# Designing a minibinder against a DUF111 family protein

The target is a DUF111 family protein from Clostridium sp. 'deep sea', possibly a single domain of it.

Target sequence: MISKNTDIITIIKTNIDDSNGENLGFLMEQLLKNGAVDVSFSSIQMKKNRPAVALTIMAKENTVNPLINILFKHSGTLGVRINQEQRIICERKIEIIDTKLGKIKIKVAIWQGNVVNIKPEYEICKAIALNNNVPLKVVQDIAINAYRKKHEMQV

Its site includes a helical face (G21 to K33), a strand (V37 to Q45) and charged residues such as K107 and E123.

The starting binder has 70 residues and cannot be placed reliably on the target.

Starting sequence: DNNFKAYVYKEDGKVYMKVVDKNGNEVLAADGLSVKEASKLIKLLFPDEDDEDDKEKAEKAKKAYKKFKQ

Structure prediction before any mutation:
């Protein structure tokens, strides 16, 4: 889709030598509360086999400075690396699909007019699975198959 | 020895987390977490003292997630 298919995202990276789970949890909370789009933590080994965590943050422009302030205040890092990336992203649509187990909200990803991903909403599928004593995956498959049949897609 | 990657994002007020091991195999896919629940999973996967192997950490995280969903 059109003008909504691209944007600019800032990637903020730093390595944190002191991989304290309590501190990482707190740091994650602050970053998410202050608008980080995504946060990733990767275990890494630094020189002399010291454990560390590589932290990567995706942020939109208006949240970059607040997020950097959080990193310097709470992570112990002395510096961050910053890069900008253009993202190409799918159009997203929401559809409610009727199934034999009830109505299920489905998130649909569309690329160049084609459906490329069909994802039933987790919470409603979980409720249906519990109420019907069936596995979650069964409910999800029922929803996906119902969507595909409604739209005359391959099952 | 700590060899996890945890990818965390927030959507519609809920937190989603995917954890993979060093080989890229999915260890945990956690959906619909509160921020506090997600923080607990991070704490279990990246402990202050690395005395546990990756399998033990993964199992503790899976167990905690299962408990959140009860």
């Amino acid at each position: 889709m059109i003008s909504k298919n691209t944007d600019i995202i800032t990637i903020i990276k730093t390595n944190i030598d002191d991989s304290n789970g309590e501190n990482l949890g707190f740091l994650m909370e602050q970053l998410l509360k202050n608008g980080a789009v995504d946060v990733s933590f990767s275990s890494i080994q630094m020189k002399k086999n010291r454990p560390a965590v590589a932290l990567t943050i995706m942020a939109k422009e208006n949240t970059v400075n607040p997020l950097i302030n959080i990193l310097f205040k709470h992570s112990g890092t002395l510096g961050v690396r910053i890069n900008q990336e253009q993202r190409i992203i799918c159009e997203r649509k929401i559809e409610i699909i009727d199934t034999k187990l009830g109505k299920i909200k489905i998130k649909v990803a569309i690329w160049q007019g084609n459906v490329v991903n069909i994802k039933p909403e987790y919470e409603i599928c979980k409720a249906i699975a519990l109420n019907n004593n069936v596995p979650l995956k069964v409910v999800q498959d029922i929803a996906i198959n119902a969507y595909r049949k409604k739209h005359e897609m391959q099952v | 020895d700590n060899n996890f990657k945890a990818y965390v994002y927030k959507e519609d007020g809920k937190v989603y987390m995917k954890v993979v091991d060093k080989n890229g195999n999915e260890v945990l896919a956690a959906d619909g977490l509160s921020v506090k629940e997600a923080s607990k999973l991070i704490k279990l996967l990246f402990p202050d003292e690395d005395d546990e192997d990756d399998k033990e950490k993964a199992e503790k995280a899976k167990k905690a997630y299962k408990k959140f969903k009860q």

Every structure here is predicted, and every binding outcome is computed from those structures rather than measured.

## 1. K5->E and K43->A

Problem: What do K5->E in the binder's first strand and K43->A in its first helix do?

Solution: Computed binding goes up, and this variant becomes the current lead. A defined pose appears: E5 hydrogen-bonds to target S42, and A43 rests against target G21 and E22. Alanine may fit there more easily than lysine, but neither substitution is tested alone.

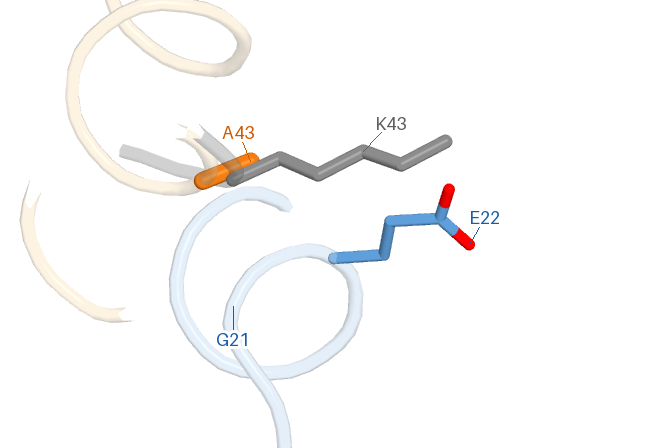
K43->A beside target G21 and E22, with the old side chain gray, the new one orange and target residues blue. The close-ups each come from a single predicted structure, whose polar contacts are dashed; the discussion ignores those that don't recur across predictions.

## 2. E11->R and V35->I

Problem: How does the lead respond to E11->R in its first strand and V35->I in its first helix?

Solution: The variant underperforms in silico and has no reliable pose. In the lead, E11 forms salt bridges with target R92 and K107, while V35 touches target E29. Arginine probably repels those positive partners, though isoleucine may contribute.

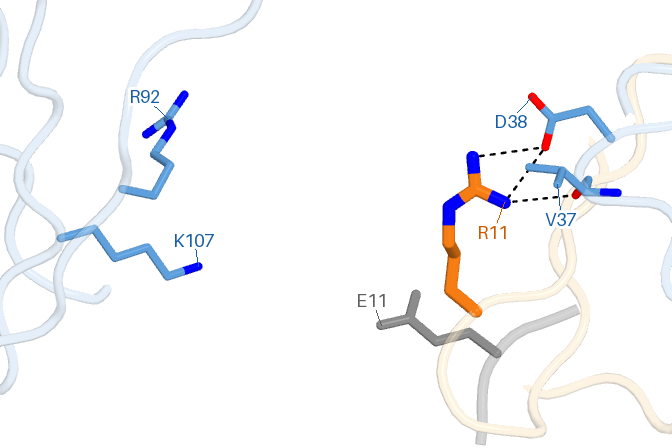
E11->R near target R92 and K107.

## 3. E11->R and K69->E

Problem: What if E11->R comes with K69->E, in the binder's second helix?

Solution: The modelled interaction gets weaker. The pose becomes uncertain, and with it E11's salt bridges and K69's backbone hydrogen bond to target K126. The shared charge reversal at position 11 is the likely cause, although it is not isolated.

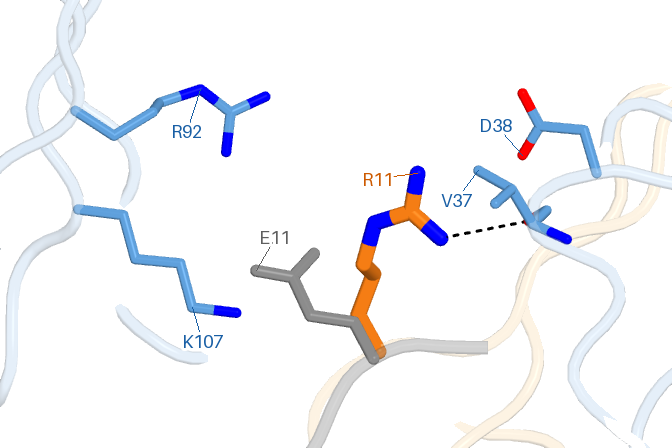
E11->R with target V37, D38, R92 and K107.

## 4. F4->E and D48->Q

Problem: How does the binder fare with F4->E in its first strand and D48->Q in a loop?

Solution: It is predicted to bind far worse, with no dependable placement. F4 normally pairs its backbone with target S43, and D48 touches target N20. Either substitution could be responsible.

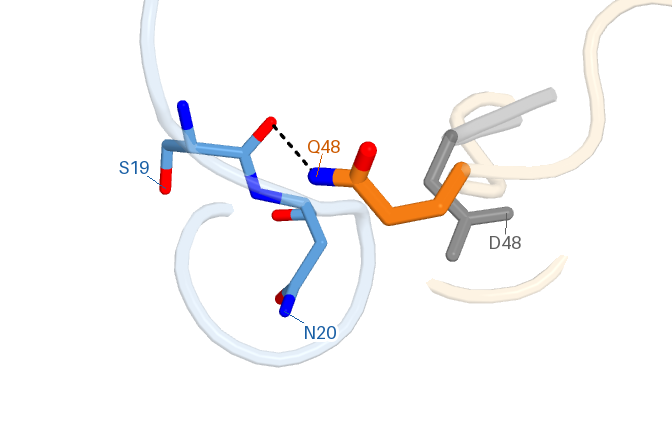
D48->Q near target S19 and N20.

## 5. A6->Y

Problem: What follows from A6->Y in the binder's first strand?

Solution: Computed binding goes down, and the pose is unresolved. A6 shares a backbone hydrogen bond with target F41, so a bulky ring may crowd the paired strands.

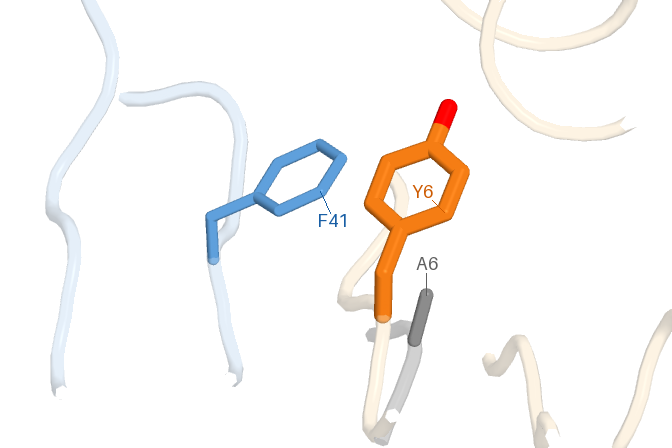
A6->Y beside target F41.

## 6. A6->G and D48->E

Problem: What about A6->G, together with the loop substitution D48->E?

Solution: The pair is computed to be unfavorable. The lead's contacts, A6 with target F41 and D48 with target N20, give way to an uncertain pose. Flexible glycine may loosen the strand, but the longer glutamate could also matter.

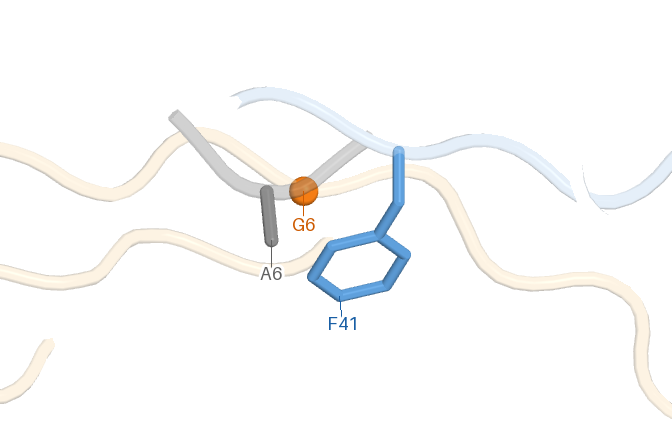
A6->G beside target F41.

## 7. F4->Y

Problem: What does adding a hydroxyl through F4->Y do in the binder's first strand?

Solution: The variant is predicted to bind worse and no longer docks convincingly. F4's bond to target S43 uses only backbone atoms, so it does not explain this.

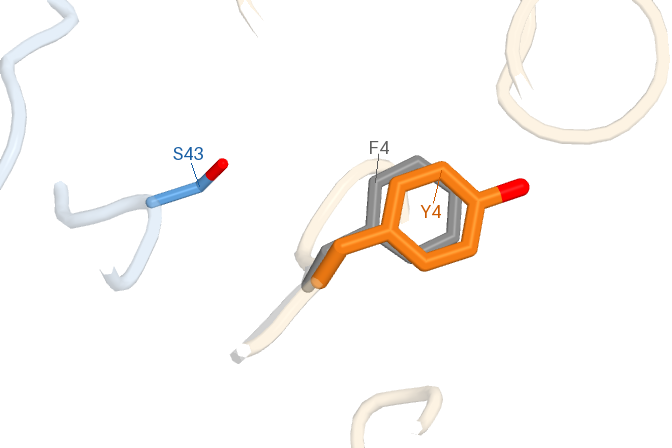
F4->Y beside target S43.

## 8. S39->D

Problem: How does S39->D in the binder's first helix turn out?

Solution: It underperforms in silico, leaving no clear pose. S39 lies against target G25 and hydrogen-bonds to its backbone. Aspartate is larger, charged and lacks serine's hydroxyl donor, which probably suits this close approach poorly.

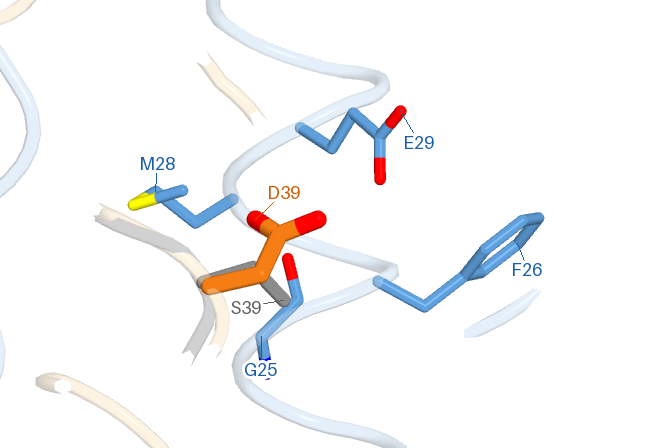
S39->D near target G25 and E29, with the variant laid onto the earlier pose.

## 9. V35->L

Problem: What is the effect of V35->L in the same helix?

Solution: The modelled interaction gets stronger, making this the current lead. V35 touches only target E29, whereas L35 also reaches L32 and K33. Leucine's extra length apparently covers more of the target helix. Binder S39 also gains packing and a hydrogen bond with target E29.

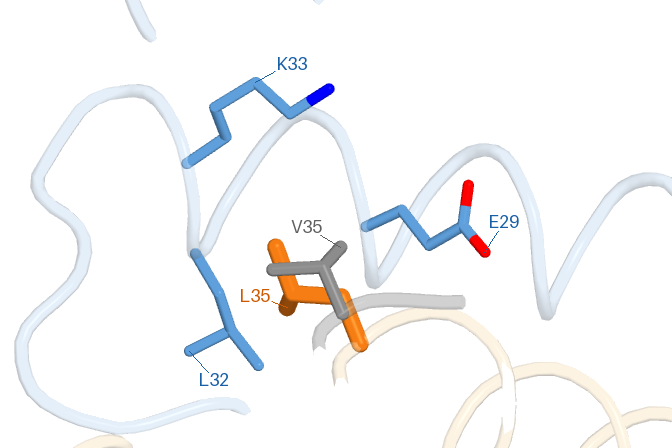
V35->L with target E29, L32 and K33.

## 10. D48->S

Problem: What happens with D48->S alone in the binder's loop?

Solution: Computed binding goes down. The binder adopts a different pose, with S48 hydrogen-bonding to target E61 in place of D48's contact with target N20. Aspartate may therefore help maintain the lead's arrangement.

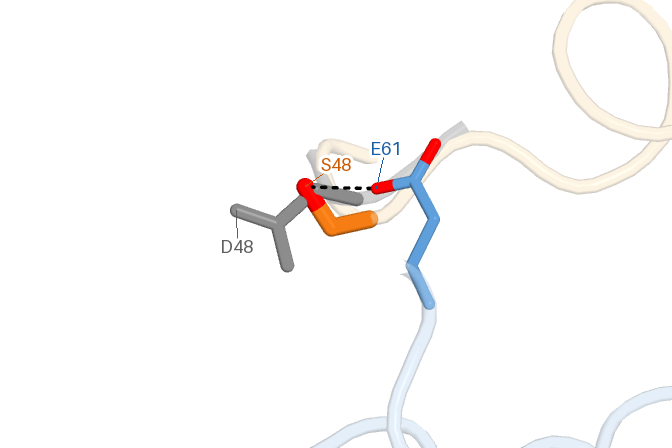
D48->S near target E61, with the old binder laid onto the new pose.

## 11. S39->D

Problem: With L35 now in the binder's helix, how does S39->D fare?

Solution: It is computed to be strongly unfavorable, and no trustworthy pose remains. S39 now hydrogen-bonds to both target G25 and E29. Aspartate would likely forfeit those bonds and repel E29.

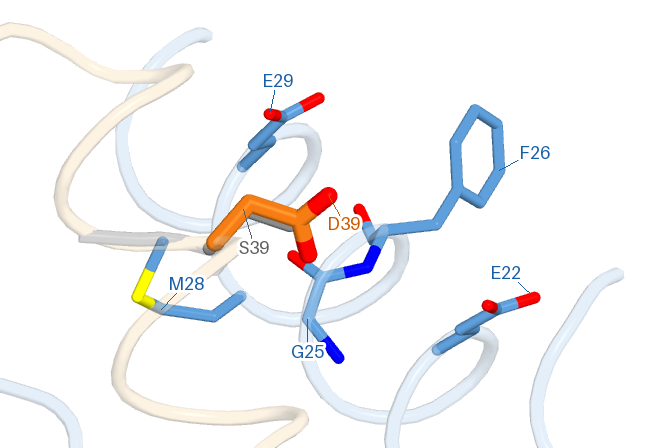
S39->D near target E22, G25 and E29, with the variant laid onto the earlier pose.

## 12. A38->G

Problem: What does removing a methyl group through A38->G do in the binder's first helix?

Solution: This variant outperforms the lead in silico and replaces it. A38 presses against target M28, which G38 only grazes, while binder F4 gains another backbone hydrogen bond to target S43. The extra room may let the binder settle differently.

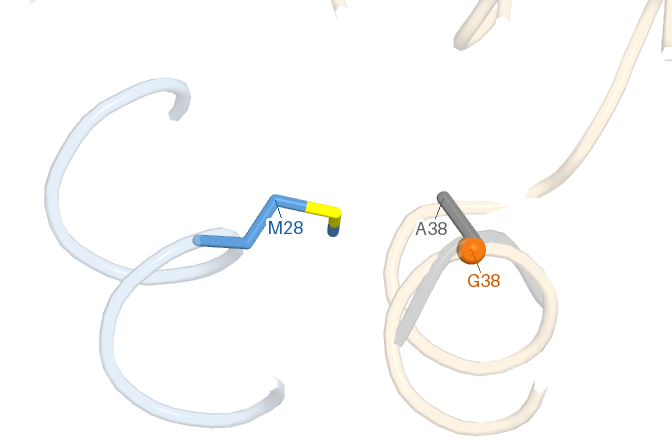
A38->G beside target M28.

## 13. I42->F and D48->S

Problem: How do I42->F in the first helix and D48->S in the loop affect the binder?

Solution: The modelled interaction gets much weaker, and placement becomes unreliable. I42 nestles among target L24, G25, M28 and F41, where a rigid ring may not fit. However, D48->S, which alters the residue touching target N20, is already computed to be unfavorable alone.

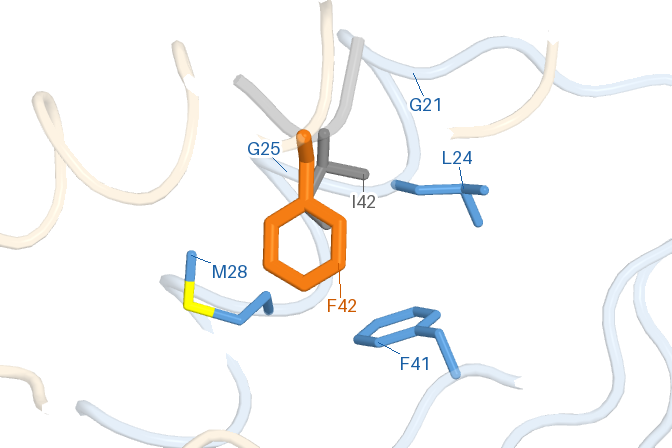
I42->F among target L24, G25, M28 and F41.

## 14. N3->H and F4->L

Problem: What comes of N3->H in the binder's opening loop and F4->L in the adjoining strand?

Solution: The variant is predicted to bind better and becomes the current lead. N3 hardly reaches target S43, but H3 hydrogen-bonds to its backbone. L4 keeps F4's backbone bonds to S43, and binder D50 gains contact with target P51. The new bond plausibly helps, though the substitutions cannot be separated.

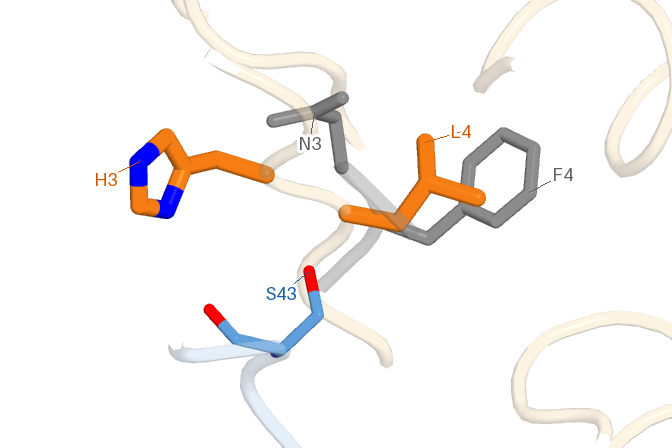
N3->H and F4->L beside target S43.

## 15. L4->V and E11->L

Problem: What results from L4->V and E11->L, both in the binder's first strand?

Solution: Computed binding goes down sharply. V4 retains the backbone bonds to target S43, but L11 makes no lasting contact, and the salt bridges from binder E11 and D12 to target K107 both disappear. That loss is the likelier cause, although valine may contribute.

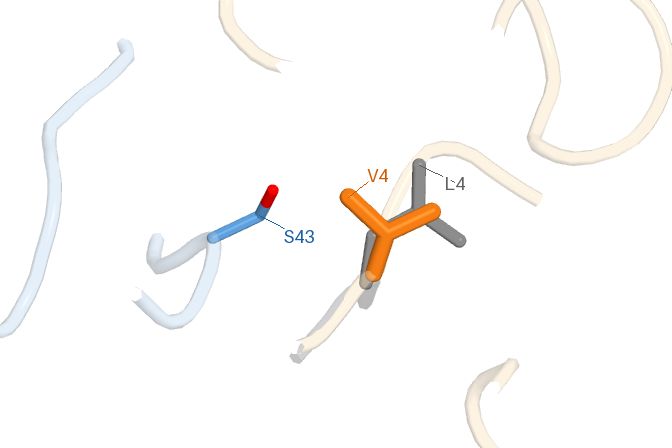
L4->V beside target S43.

## 16. V8->A and E49->D

Problem: How does the binder respond to V8->A in its first strand and E49->D in a loop?

Solution: Predicted binding is about the same, so the lead stays. Like V8, A8 touches target M28 and pairs with the backbone of target V39. Neither residue at position 49 engages the target steadily. Binder L35 and S39 lose contact with target L32 and E29, respectively, at no evident cost.

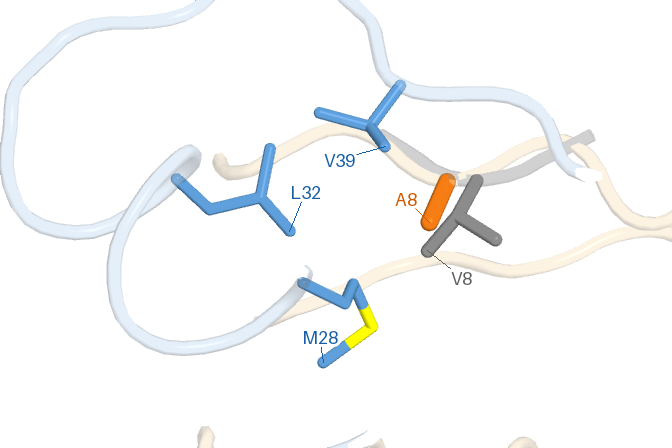
V8->A with target M28, L32 and V39.

## 17. Y7->F

Problem: What does removing a hydroxyl through Y7->F do in the binder's first strand?

Solution: The modelled interaction is essentially unchanged, and the lead keeps Y7. Both rings lie against target S40, suggesting that the hydroxyl adds little.

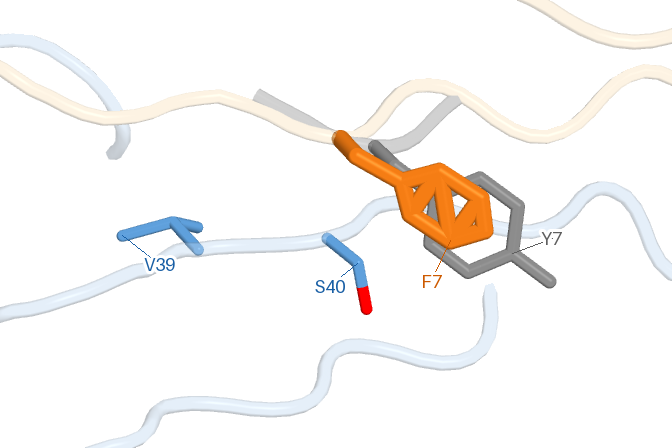
Y7->F near target V39 and S40.

## 18. F46->R

Problem: What happens with F46->R in the loop after the binder's first helix?

Solution: The variant is predicted to bind far worse, without a settled pose. F46 contacts target L24, F41, S42, S43 and V53. This largely hydrophobic patch probably accommodates a charged arginine poorly.

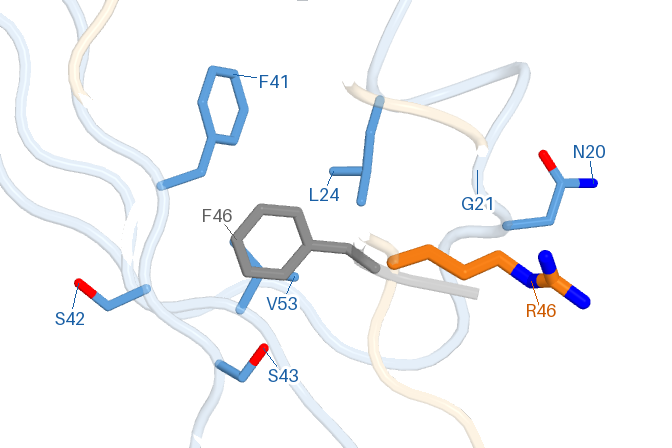
F46->R among target L24, F41, S42, S43 and V53.

## The resulting design and what the target wants

The best design overall is variant 14, predicted to bind far better than the start and with a confidently modelled interface. It carries N3->H, F4->L, K5->E, V35->L, A38->G and K43->A.

Final sequence: DNHLEAYVYKEDGKVYMKVVDKNGNEVLAADGLSLKEGSKLIALLFPDEDDEDDKEKAEKAKKAYKKFKQ

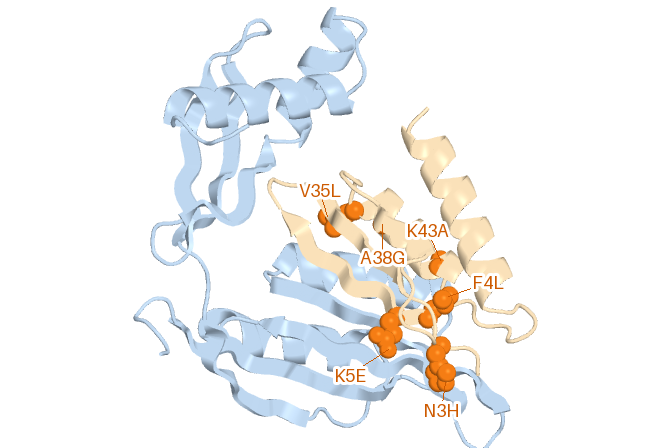
The whole final complex, with the target pale blue, the binder pale orange and side chains that differ from the start as orange spheres.

The predictions favor a binder strand whose positions 4, 6 and 8 pair with the backbone of target S43, F41 and V39. Alanine suits position 6, either tyrosine or phenylalanine suits 7, and H3 with L4 is favored as a pair. Acidic residues at 11 and 12 complement target K107.

Against the target helix, the favored binder has leucine at 35, glycine at 38, a hydrogen-bonding serine at 39 and, tested only alongside E5, alanine at 43. Hydrophobic I42 and F46 cover the patch around target L24 and F41, while D48 sits by target N20.

The predictions argue against tyrosine at binder position 4 or 6, aspartate at 39, arginine at 46 and serine at 48. Removing the negative charge at 11 also looks costly, although that evidence comes only from paired substitutions.